# Designing a minibinder against a DUF1841 family protein

A tryptophan near the target's C-terminus marks one edge of this binding site, which runs across several helices and a proline-bearing loop. The target is a DUF1841 family protein from Alphaproteobacteria, possibly just one domain of it, and the binder has 78 residues and three helices.

Target sequence: MQRYDPLEAPDPQEWLALEEQERIAVTKDYHQRARIRLPNATAHAIGHVIVENQIALGDKMPARRTAQRLMEEGLDRHEAIHAIGVVLMGHLHELMKAAKSDGDPNARYFAELERLTAKDWRNLE

Starting binder: MSSSEKIEVVKALLRQFGFDFGDEDDLEEIVEKLEEDLKEIEKDISKASRKEREFLRRFANTVRELIKILKEEIKKEQ

Structure prediction before any mutation:
């Protein structure tokens, strides 16, 4: 995989063959090439990587279907990745709290993705 | 899970979040550096757009929980 562009899904096998640090590096390289200024480039790249990892895993994870739906609703793929990334980072935070959970935490994550809309994302401006 | 196993799992997760430290690094020094990094992230939050701020807040909260786990394991060894 030569260069990452969030507007085009990477080949799943090529993406998953990269080391985690390589995935972070190609993502940071994209934002630098696109001249996108970020308050924290590494953290932002992590958001891309965790979402792209789930998309590359295919139909087992709802992220790919959610990205497709958000794009049909009017987001470009880069915006869709960002929207999913906020939801997914919140899910990871809940997993790390070590608190007892009533119910399946993956079910809450999947439900939150189902409720995510392009309209609500655009209104966060 | 043993204390050593928890520490290694948390270190692996932190590396996946882009934090860099060696296998030989002292755990208290790792925590100190992570807390400095967390302070910088919190400053970045105040500069971020509304969408990026929400992401960074959640990222910072996750890192904070991982640091908390490491601190608890350090206390057990004292």
């Amino acid at each position: 995989m030569q260069r990452y562009d969030p507007l085009e899904a990477p080949d799943p096998q090529e993406w998953l063959a990269l080391e985690e640090q390589e995935r972070i590096a190609v993502t940071k390289d994209y934002h630098q090439r696109a001249r996108i200024r970020l308050p924290n480039a590494t953290a932002h790249a992590i958001g891309h990587v965790i979402v792209e990892n789930q998309i590359a895993l295919g139909d087992k994870m709802p992220a790919r279907r959610t990205a497709q739906r958000l794009m049909e609703e009017g987001l470009d793929r880069h915006e869709a990745i960002h929207a999913i990334g906020v939801v997914l980072m919140g899910h990871l935070h809940e997993l790390m709290k070590a608190a007892k959970s009533d119910g399946d935490p993956n079910a809450r994550y999947f439900a939150e993705l189902e409720r995510l809309t392009a309209k609500d994302w655009r209104n966060l401006e | 899970m043993s204390s050593s196993e928890k520490i290694e799992v948390v270190k692996a997760l932190l590396r996946q979040f882009g934090f860099d430290f060696g296998d030989e690094d002292d755990l208290e020094e790792i925590v100190e550096k992570l807390e400095e990094d967390l302070k910088e992230i919190e400053k970045d939050i105040s500069k971020a757009s509304r969408k990026e701020r929400e992401f960074l807040r959640r990222f910072a909260n996750t890192v904070r929980e991982l640091i908390k786990i490491l601190k608890e394991e350090i206390k057990k060894e004292q």

All structures and binding effects here are computed predictions, with no experimental measurement involved. Each design edits the running best, initially the starting binder, and is compared with it.

## The Ile46 patch and the center of the site

What comes of alanine in place of Glu8 and leucine in place of Phe17? Glu8 has no stable target contact, while Phe17 rests against the target's Ile46 and Leu92. The pair is predicted to be deleterious and is dropped. Ala8 makes no lasting contact either, and Leu17 only grazes the target's Ile46 and Met89, perhaps filling this hydrophobic patch less fully.

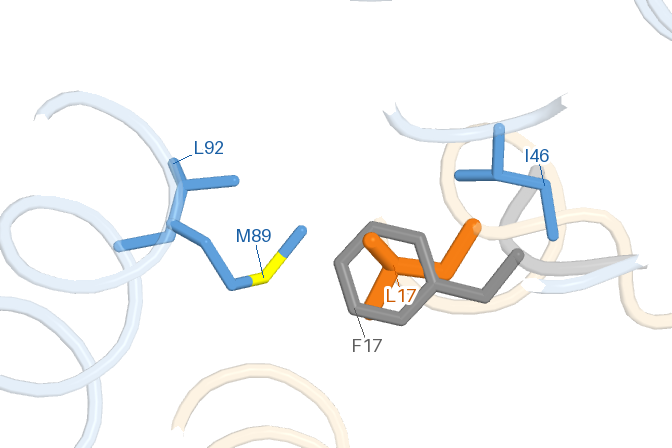
Leucine in place of Phe17 near the target's Ile46, Met89 and Leu92, with the old side chain gray, the new one orange and target residues blue. Here and below, any dashes link polar atoms that lie close in one sampled model; the text counts only contacts that most of the models share.

What if leucine in place of Phe17 comes with isoleucine in place of Thr62, which touches the target's Leu92? This design is predicted to be strongly deleterious. Ile62 reaches the target's Met89, Leu92 and His93, but Leu17 merely brushes Ile46 and Ile50. The wider hydrophobic contact at 62 may not compensate for the missing ring, or may carry its own cost.

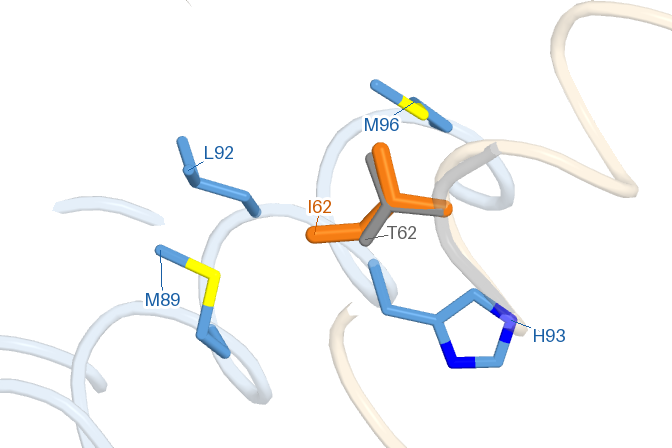
Isoleucine in place of Thr62, with the target's Met89, Leu92, His93 and Met96.

How does the binder fare with threonine in place of Glu52 and histidine in place of Asn61? Glu52 lies against the target's Pro39 and hydrogen-bonds to His44, and Asn61 touches its His93. The edits are predicted to be highly deleterious. No reliable bound arrangement emerges, possibly because threonine is too short to reach that hydrogen-bond partner.

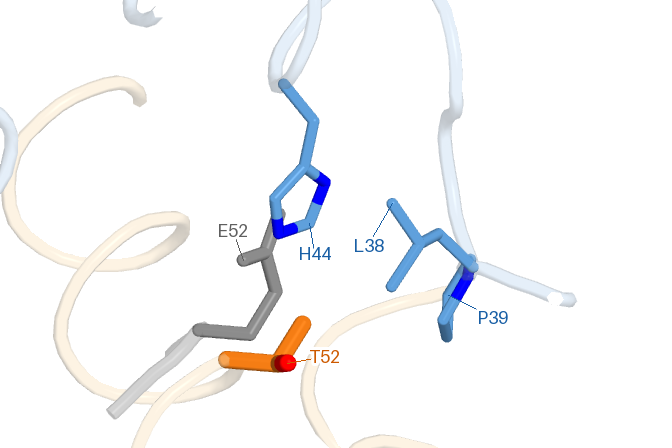
Threonine in place of Glu52, with the target's Leu38, Pro39 and His44.

Is there room for asparagine in place of Lys51 and tyrosine in place of Phe55? Lys51 hydrogen-bonds to the target's Trp121 backbone and touches Leu124, while Phe55 sits among its Ala43, Gly47, Gly85, Val86 and Met89. The result is predicted to be neutral, so the running best stays. Asn51 loses the hydrogen bond, but Tyr55 keeps the ring's contacts and bonds to the target backbone at Ala43, His44 and Gly47. Gain and loss may cancel.

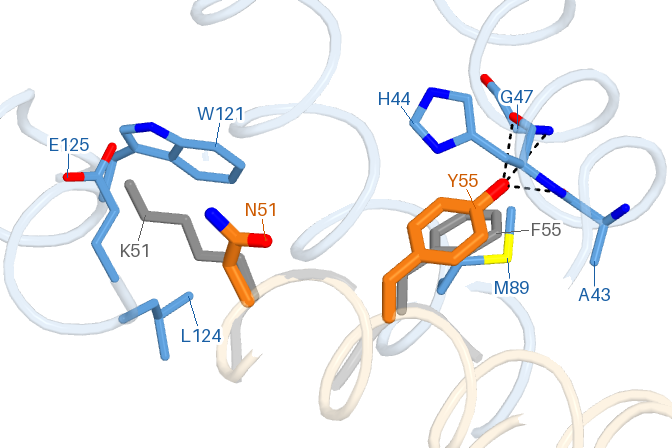
Tyrosine in place of Phe55 and asparagine in place of Lys51, with target residues including Ala43, His44, Gly47 and Trp121.

## The flanks around Val49, Trp121 and Met96

What follows from leucine in place of Gln16 and glycine in place of Arg50? Gln16 skims the target's Glu20, Ile24 and Ile46, and Arg50 skims its Leu124. The combination is predicted to be beneficial and becomes the running best. Leu16 settles against the target's Glu20, Ile46, Val49 and Ile50, and its backbone hydrogen-bonds to Gln21. Leucine plausibly suits this largely nonpolar patch, though Gly50, without steady contact, could help by easing the binder's loop.

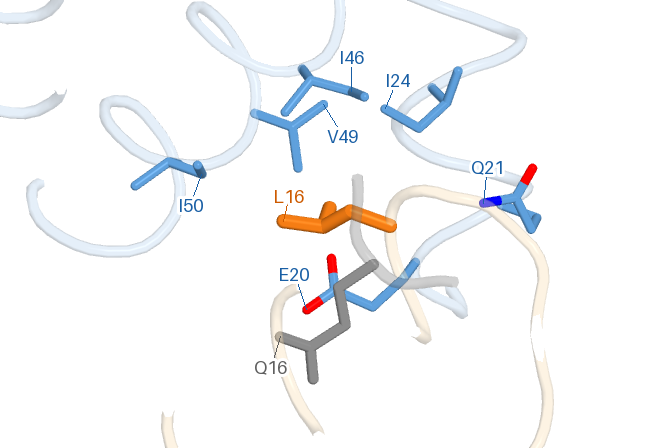
Leucine in place of Gln16, with target residues including Glu20, Gln21, Ile46, Val49 and Ile50.

And leucine in place of Ile41, with glutamine in place of Lys51? Ile41 grazes the target's Asn40, while Lys51 bonds to its Trp121 backbone and now touches Leu124 and Glu125. These edits are predicted to be deleterious. Leu41 remains marginal, and Gln51 keeps the hydrogen bond but loses the target's Glu125, suggesting a role for the positive charge. The binder's Met1 and Lys6 also lose contacts with the target's Leu95 and Met96.

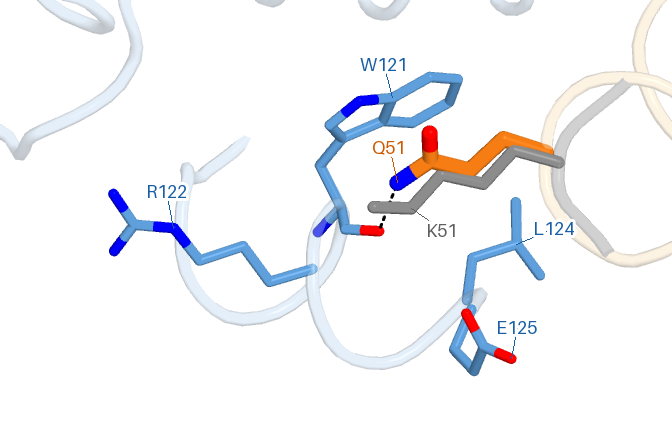
Glutamine in place of Lys51, with the target's Trp121, Arg122, Leu124 and Glu125.

What about leucine in place of Phe17, now touching the target's Ile46, and methionine in place of Glu65, which lies along its Met96 and Lys97? The effect is predicted to be strongly deleterious. Leu17 shifts to the target's Met89 and Met65 adds His93, while the binder's Met1 and Lys6 again lose contacts. Removing a negative charge beside the target's lysine may contribute.

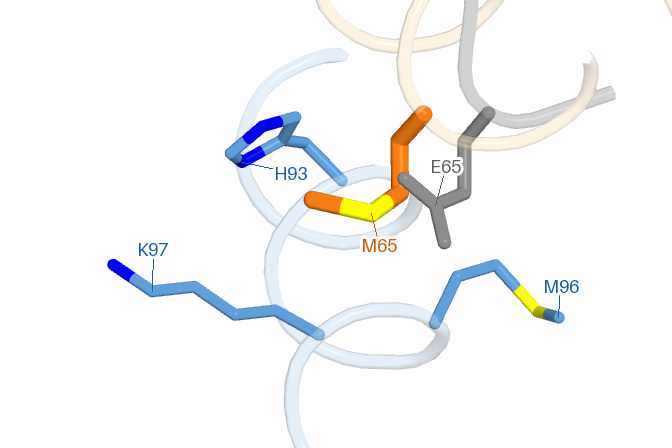
Methionine in place of Glu65, with the target's His93, Met96 and Lys97.

What happens with leucine in place of both Val9 and Phe17, which touch the target's Met96 and Ile46 respectively? This pairing is predicted to be beneficial, and both edits join the running best. Leu9 spans the target's Leu95 and Met96, and Leu17 holds Ile46, although the binder's Leu16 gives up some contacts. The longer reach at 9 is a plausible reason, given how leucine at 17 fares in the earlier pairings, but neither edit is tested alone.

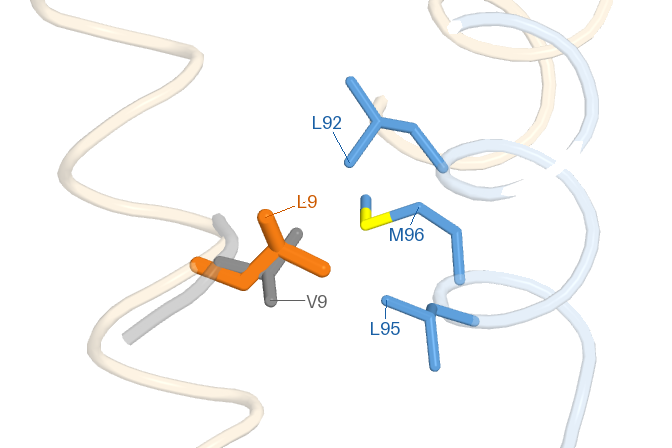
Leucine in place of Val9, with the target's Leu92, Leu95 and Met96.

## Ala43 and the Pro39 loop

How do isoleucine in place of Phe59 and glutamine in place of Asn61 affect the interface? Phe59 covers the target's Ala43, Ile46 and Met89, and Asn61 meets its His93. Together they are predicted to be severely deleterious, with no dependable docking. A smaller, branched side chain at 59 may leave a gap between the target's helices.

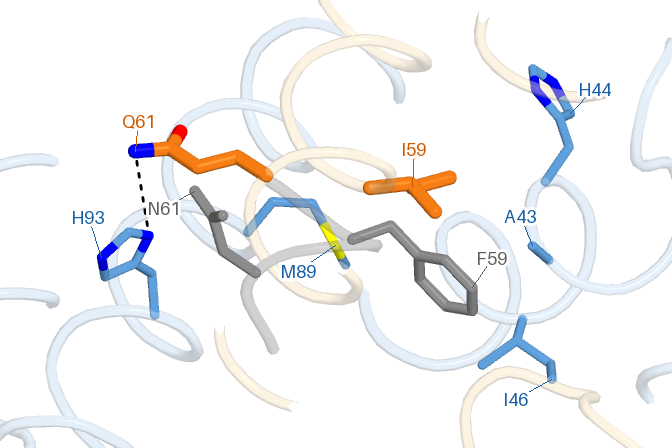
Isoleucine in place of Phe59 and glutamine in place of Asn61, with target residues including Ala43, Ile46, Met89 and His93.

Suppose isoleucine in place of Phe59 comes instead with alanine in place of Asp44, which touches the target's Pro39 and hydrogen-bonds to Asn40? This too is predicted to be strongly deleterious, and the binder's placement is again uncertain. The shared edit casts suspicion on losing the ring, though alanine also removes a side-chain hydrogen bond.

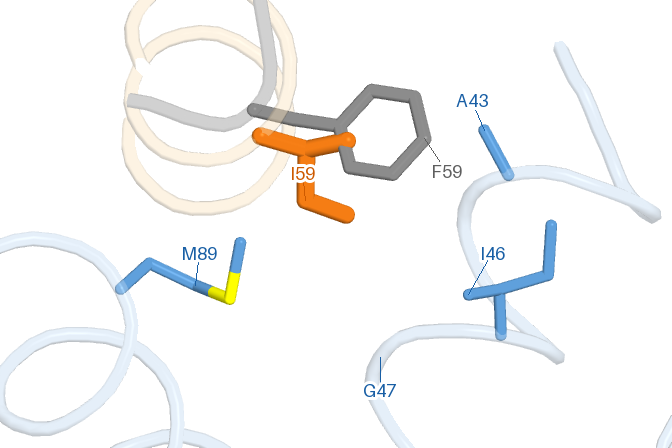
Isoleucine in place of Phe59, with the target's Ala43, Ile46, Gly47 and Met89.

What do valine in place of Leu17 and serine in place of Asp44 do, given the old residues' contacts with the target's Ile46 and its Pro39 and Asn40? The design is predicted to be markedly deleterious. Val17 and Ser44 retain those partners, and serine adds a bond to the target's Pro39 backbone, so local contacts explain little. Farther away, the binder's Met1 and Lys6 lose their packing against the target's Leu95 and Met96.

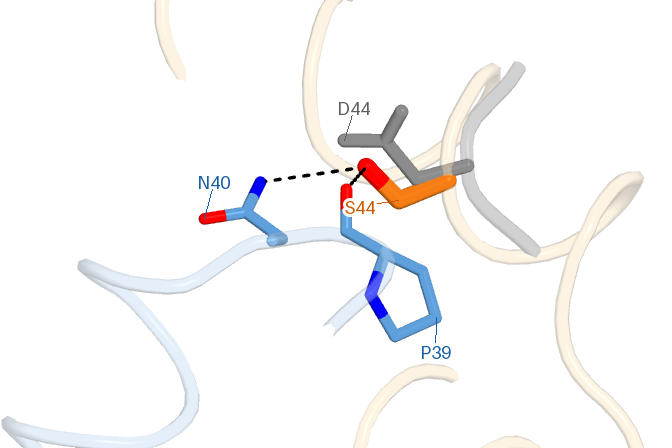
Serine in place of Asp44, with the target's Pro39 and Asn40.

## The binder's first helix and polar contacts

Can the binder take isoleucine in place of Lys6 and asparagine in place of Leu16? Lys6 hydrogen-bonds to the target backbone at Met96 and Ala98, and Leu16 nestles against its Ile46 and Val49. The change is predicted to be strongly deleterious. Ile6 has no stable contact, Asn16 makes only glancing ones, and the binder's Leu9 loses the target's Leu95 and Met96. The first helix appears to loosen at both ends.

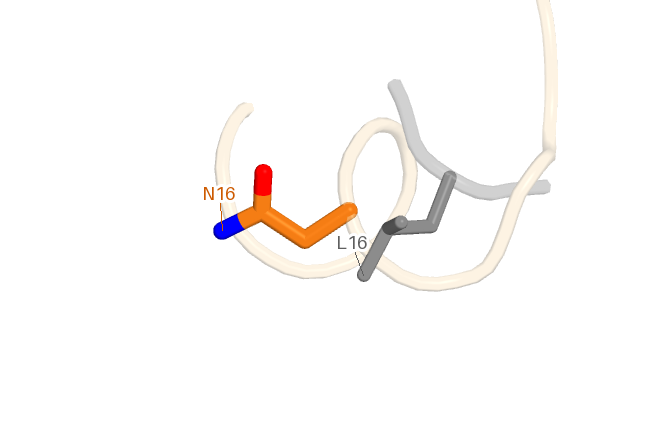
Asparagine in place of Leu16, with the old binder laid onto the new pose and no target residue near enough to draw.

What if isoleucine in place of Lys6 accompanies lysine in place of Glu65, the neighbor of the target's Met96 and Lys97? The outcome is predicted to be highly deleterious. Ile6 again finds no steady partner, and Lys65 touches only the target's His93. Isoleucine's side chain cannot donate hydrogen bonds, and the target's Lys97 may repel the new lysine.

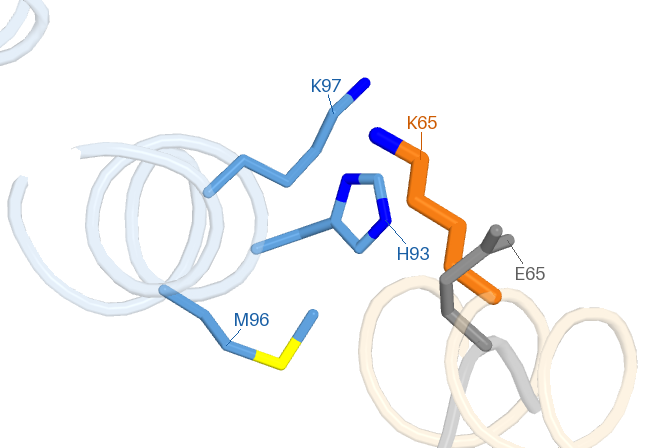
Lysine in place of Glu65, with the target's His93, Met96 and Lys97.

Where do glutamate in place of Asp44 and leucine in place of Lys51 lead? The old residues hydrogen-bond to the target's Asn40 and Trp121 backbone respectively. The pair is predicted to be severely deleterious and yields no trustworthy complex. Glutamate may overshoot its partner, while leucine offers neither charge nor a side-chain donor.

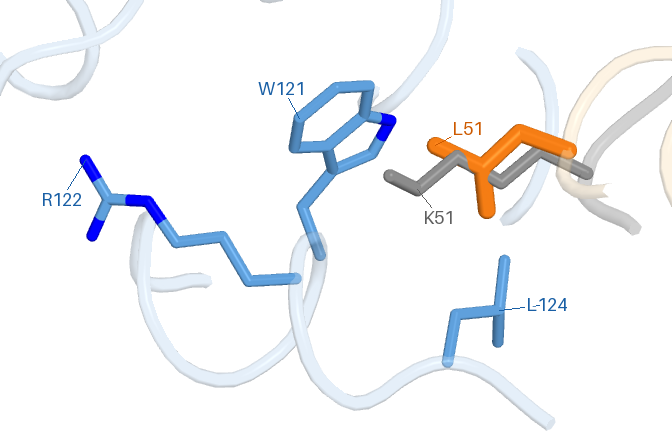
Leucine in place of Lys51, with the target's Trp121, Arg122 and Leu124.

## The His44 pocket and the helix bearing Met89

What of tyrosine in place of Glu52 and alanine in place of Phe55? Glu52 bonds to the target's His44, and Phe55 fills the space by its Gly47 and Gly85. These edits are predicted to be strongly deleterious, leaving the binding mode unresolved. Alanine probably empties that pocket, and tyrosine may crowd its rim.

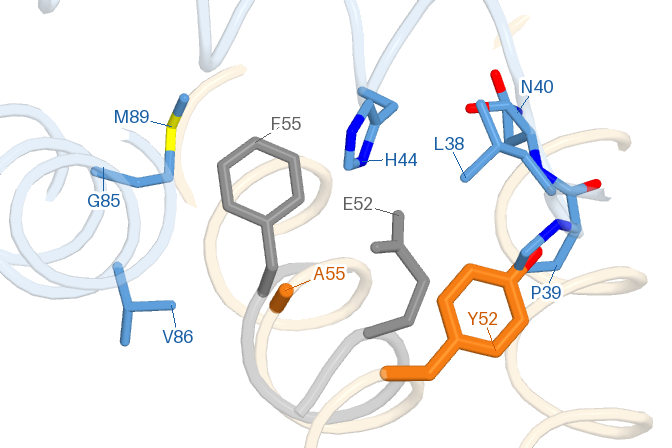
Alanine in place of Phe55 and tyrosine in place of Glu52, laid onto the earlier pose, with target residues including Pro39, His44, Gly85 and Met89.

How does the site receive leucine in place of Thr62 and tyrosine in place of Glu65? Thr62 now hydrogen-bonds to the target's Met89 backbone and touches His93, while Glu65 lies by its Met96 and Lys97. The design is predicted to be deleterious. Leu62 meets the target's Leu92 and His93, and Tyr65 adds His93, but the binder's Met1 and Lys6 lose contacts. Added bulk seems not to repay the lost hydrogen bond and charge.

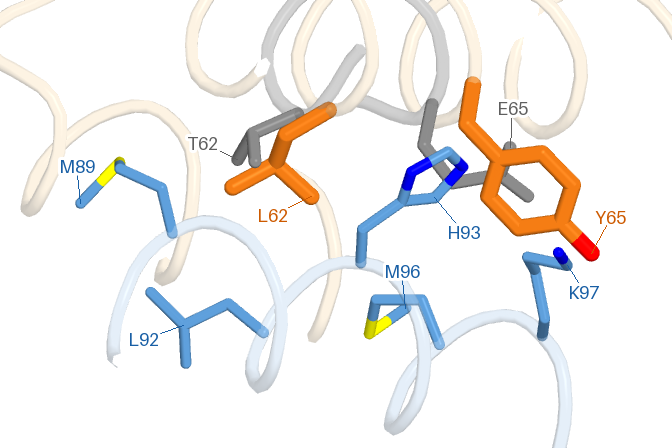
Leucine in place of Thr62 and tyrosine in place of Glu65, with the target's Met89, Leu92, His93, Met96 and Lys97.

What results from threonine in place of Val10 and lysine in place of Arg58? Val10 touches the target's Met96, and Arg58 lies across its Val86 and Met89, bonding to the Val86 backbone. Both edits together are predicted to be deleterious. The more polar Thr10 has no steady contact, and Lys58 keeps its neighbors without the hydrogen bond. Either loss could matter.

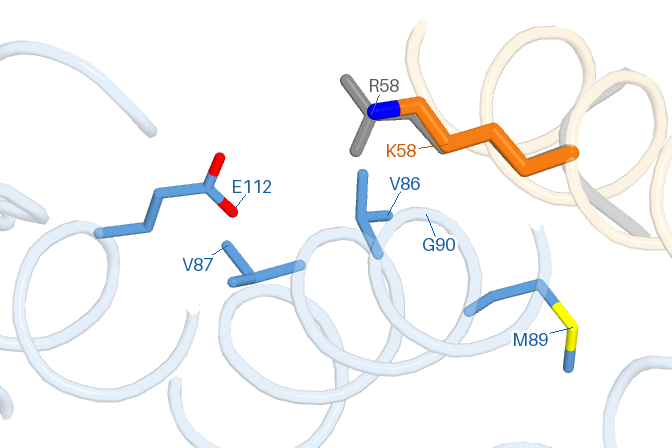
Lysine in place of Arg58, with target residues including Val86, Met89 and Gly90.

And glutamate in place of Leu17, which touches the target's Ile46, with arginine in place of Glu65, beside its Met96 and Lys97? This is predicted to be highly deleterious, and no convincing complex forms in the model. A charge against a hydrophobic patch and a positive group beside lysine are both plausible causes.

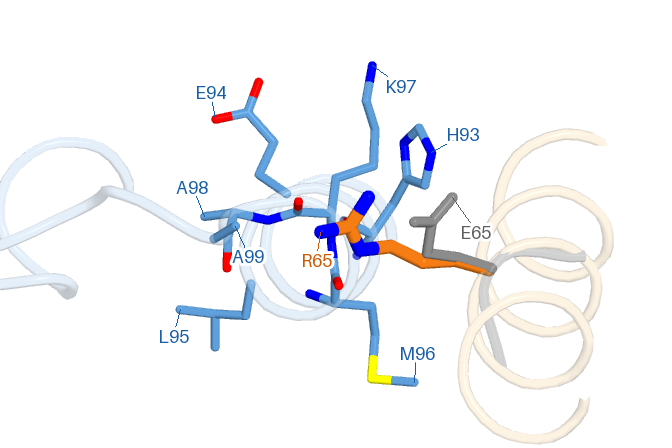
Arginine in place of Glu65, laid onto the earlier pose, with target residues including His93, Met96 and Lys97.

## The resulting complex

The best design overall carries leucine in place of Val9, Gln16 and Phe17, and glycine in place of Arg50. It is predicted to bind better than the starting binder, with a confidently modelled interface.

Final binder: MSSSEKIELVKALLRLLGFDFGDEDDLEEIVEKLEEDLKEIEKDISKASGKEREFLRRFANTVRELIKILKEEIKKEQ

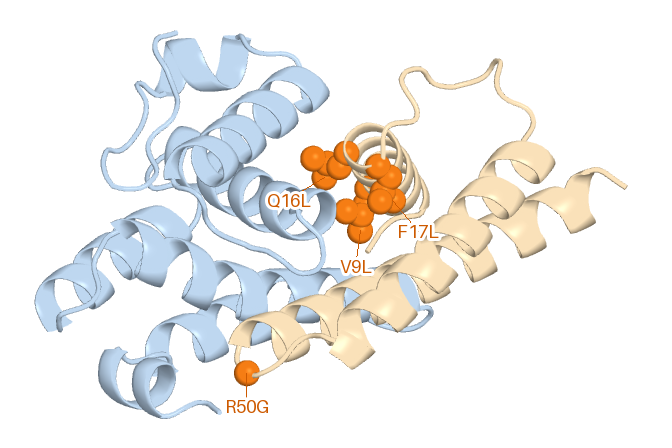
The whole final complex, with the target pale blue, the binder pale orange and side chains that differ from the start as orange spheres.

## What this target wants from a binder

Because the edits come in pairs, preferences at single positions are inferences. The predictions favor aromatic rings at binder positions 55 and 59, over the target's Ala43 and Met89, with tyrosine apparently tolerated at 55. They also favor hydrophobic side chains along the first helix: leucine at 9 and valine at 10 by the target's Met96, and leucine at 16 by its Ile46 and Val49. Position 17 suits phenylalanine or, alongside the binder's Leu9, leucine.

Around this core, the predictions favor keeping the binder's Lys6, Lys51, Arg58 and Thr62 for hydrogen bonds to the target backbone, though asparagine at 51 passes when paired with tyrosine at 55. They also favor the binder's Asp44, Glu52 and Glu65 facing the target's Asn40, His44 and Lys97 respectively. They argue against shrinking the central rings, putting polar groups on the hydrophobic patches, placing positive charge at 65, or trading polar contacts for bulk.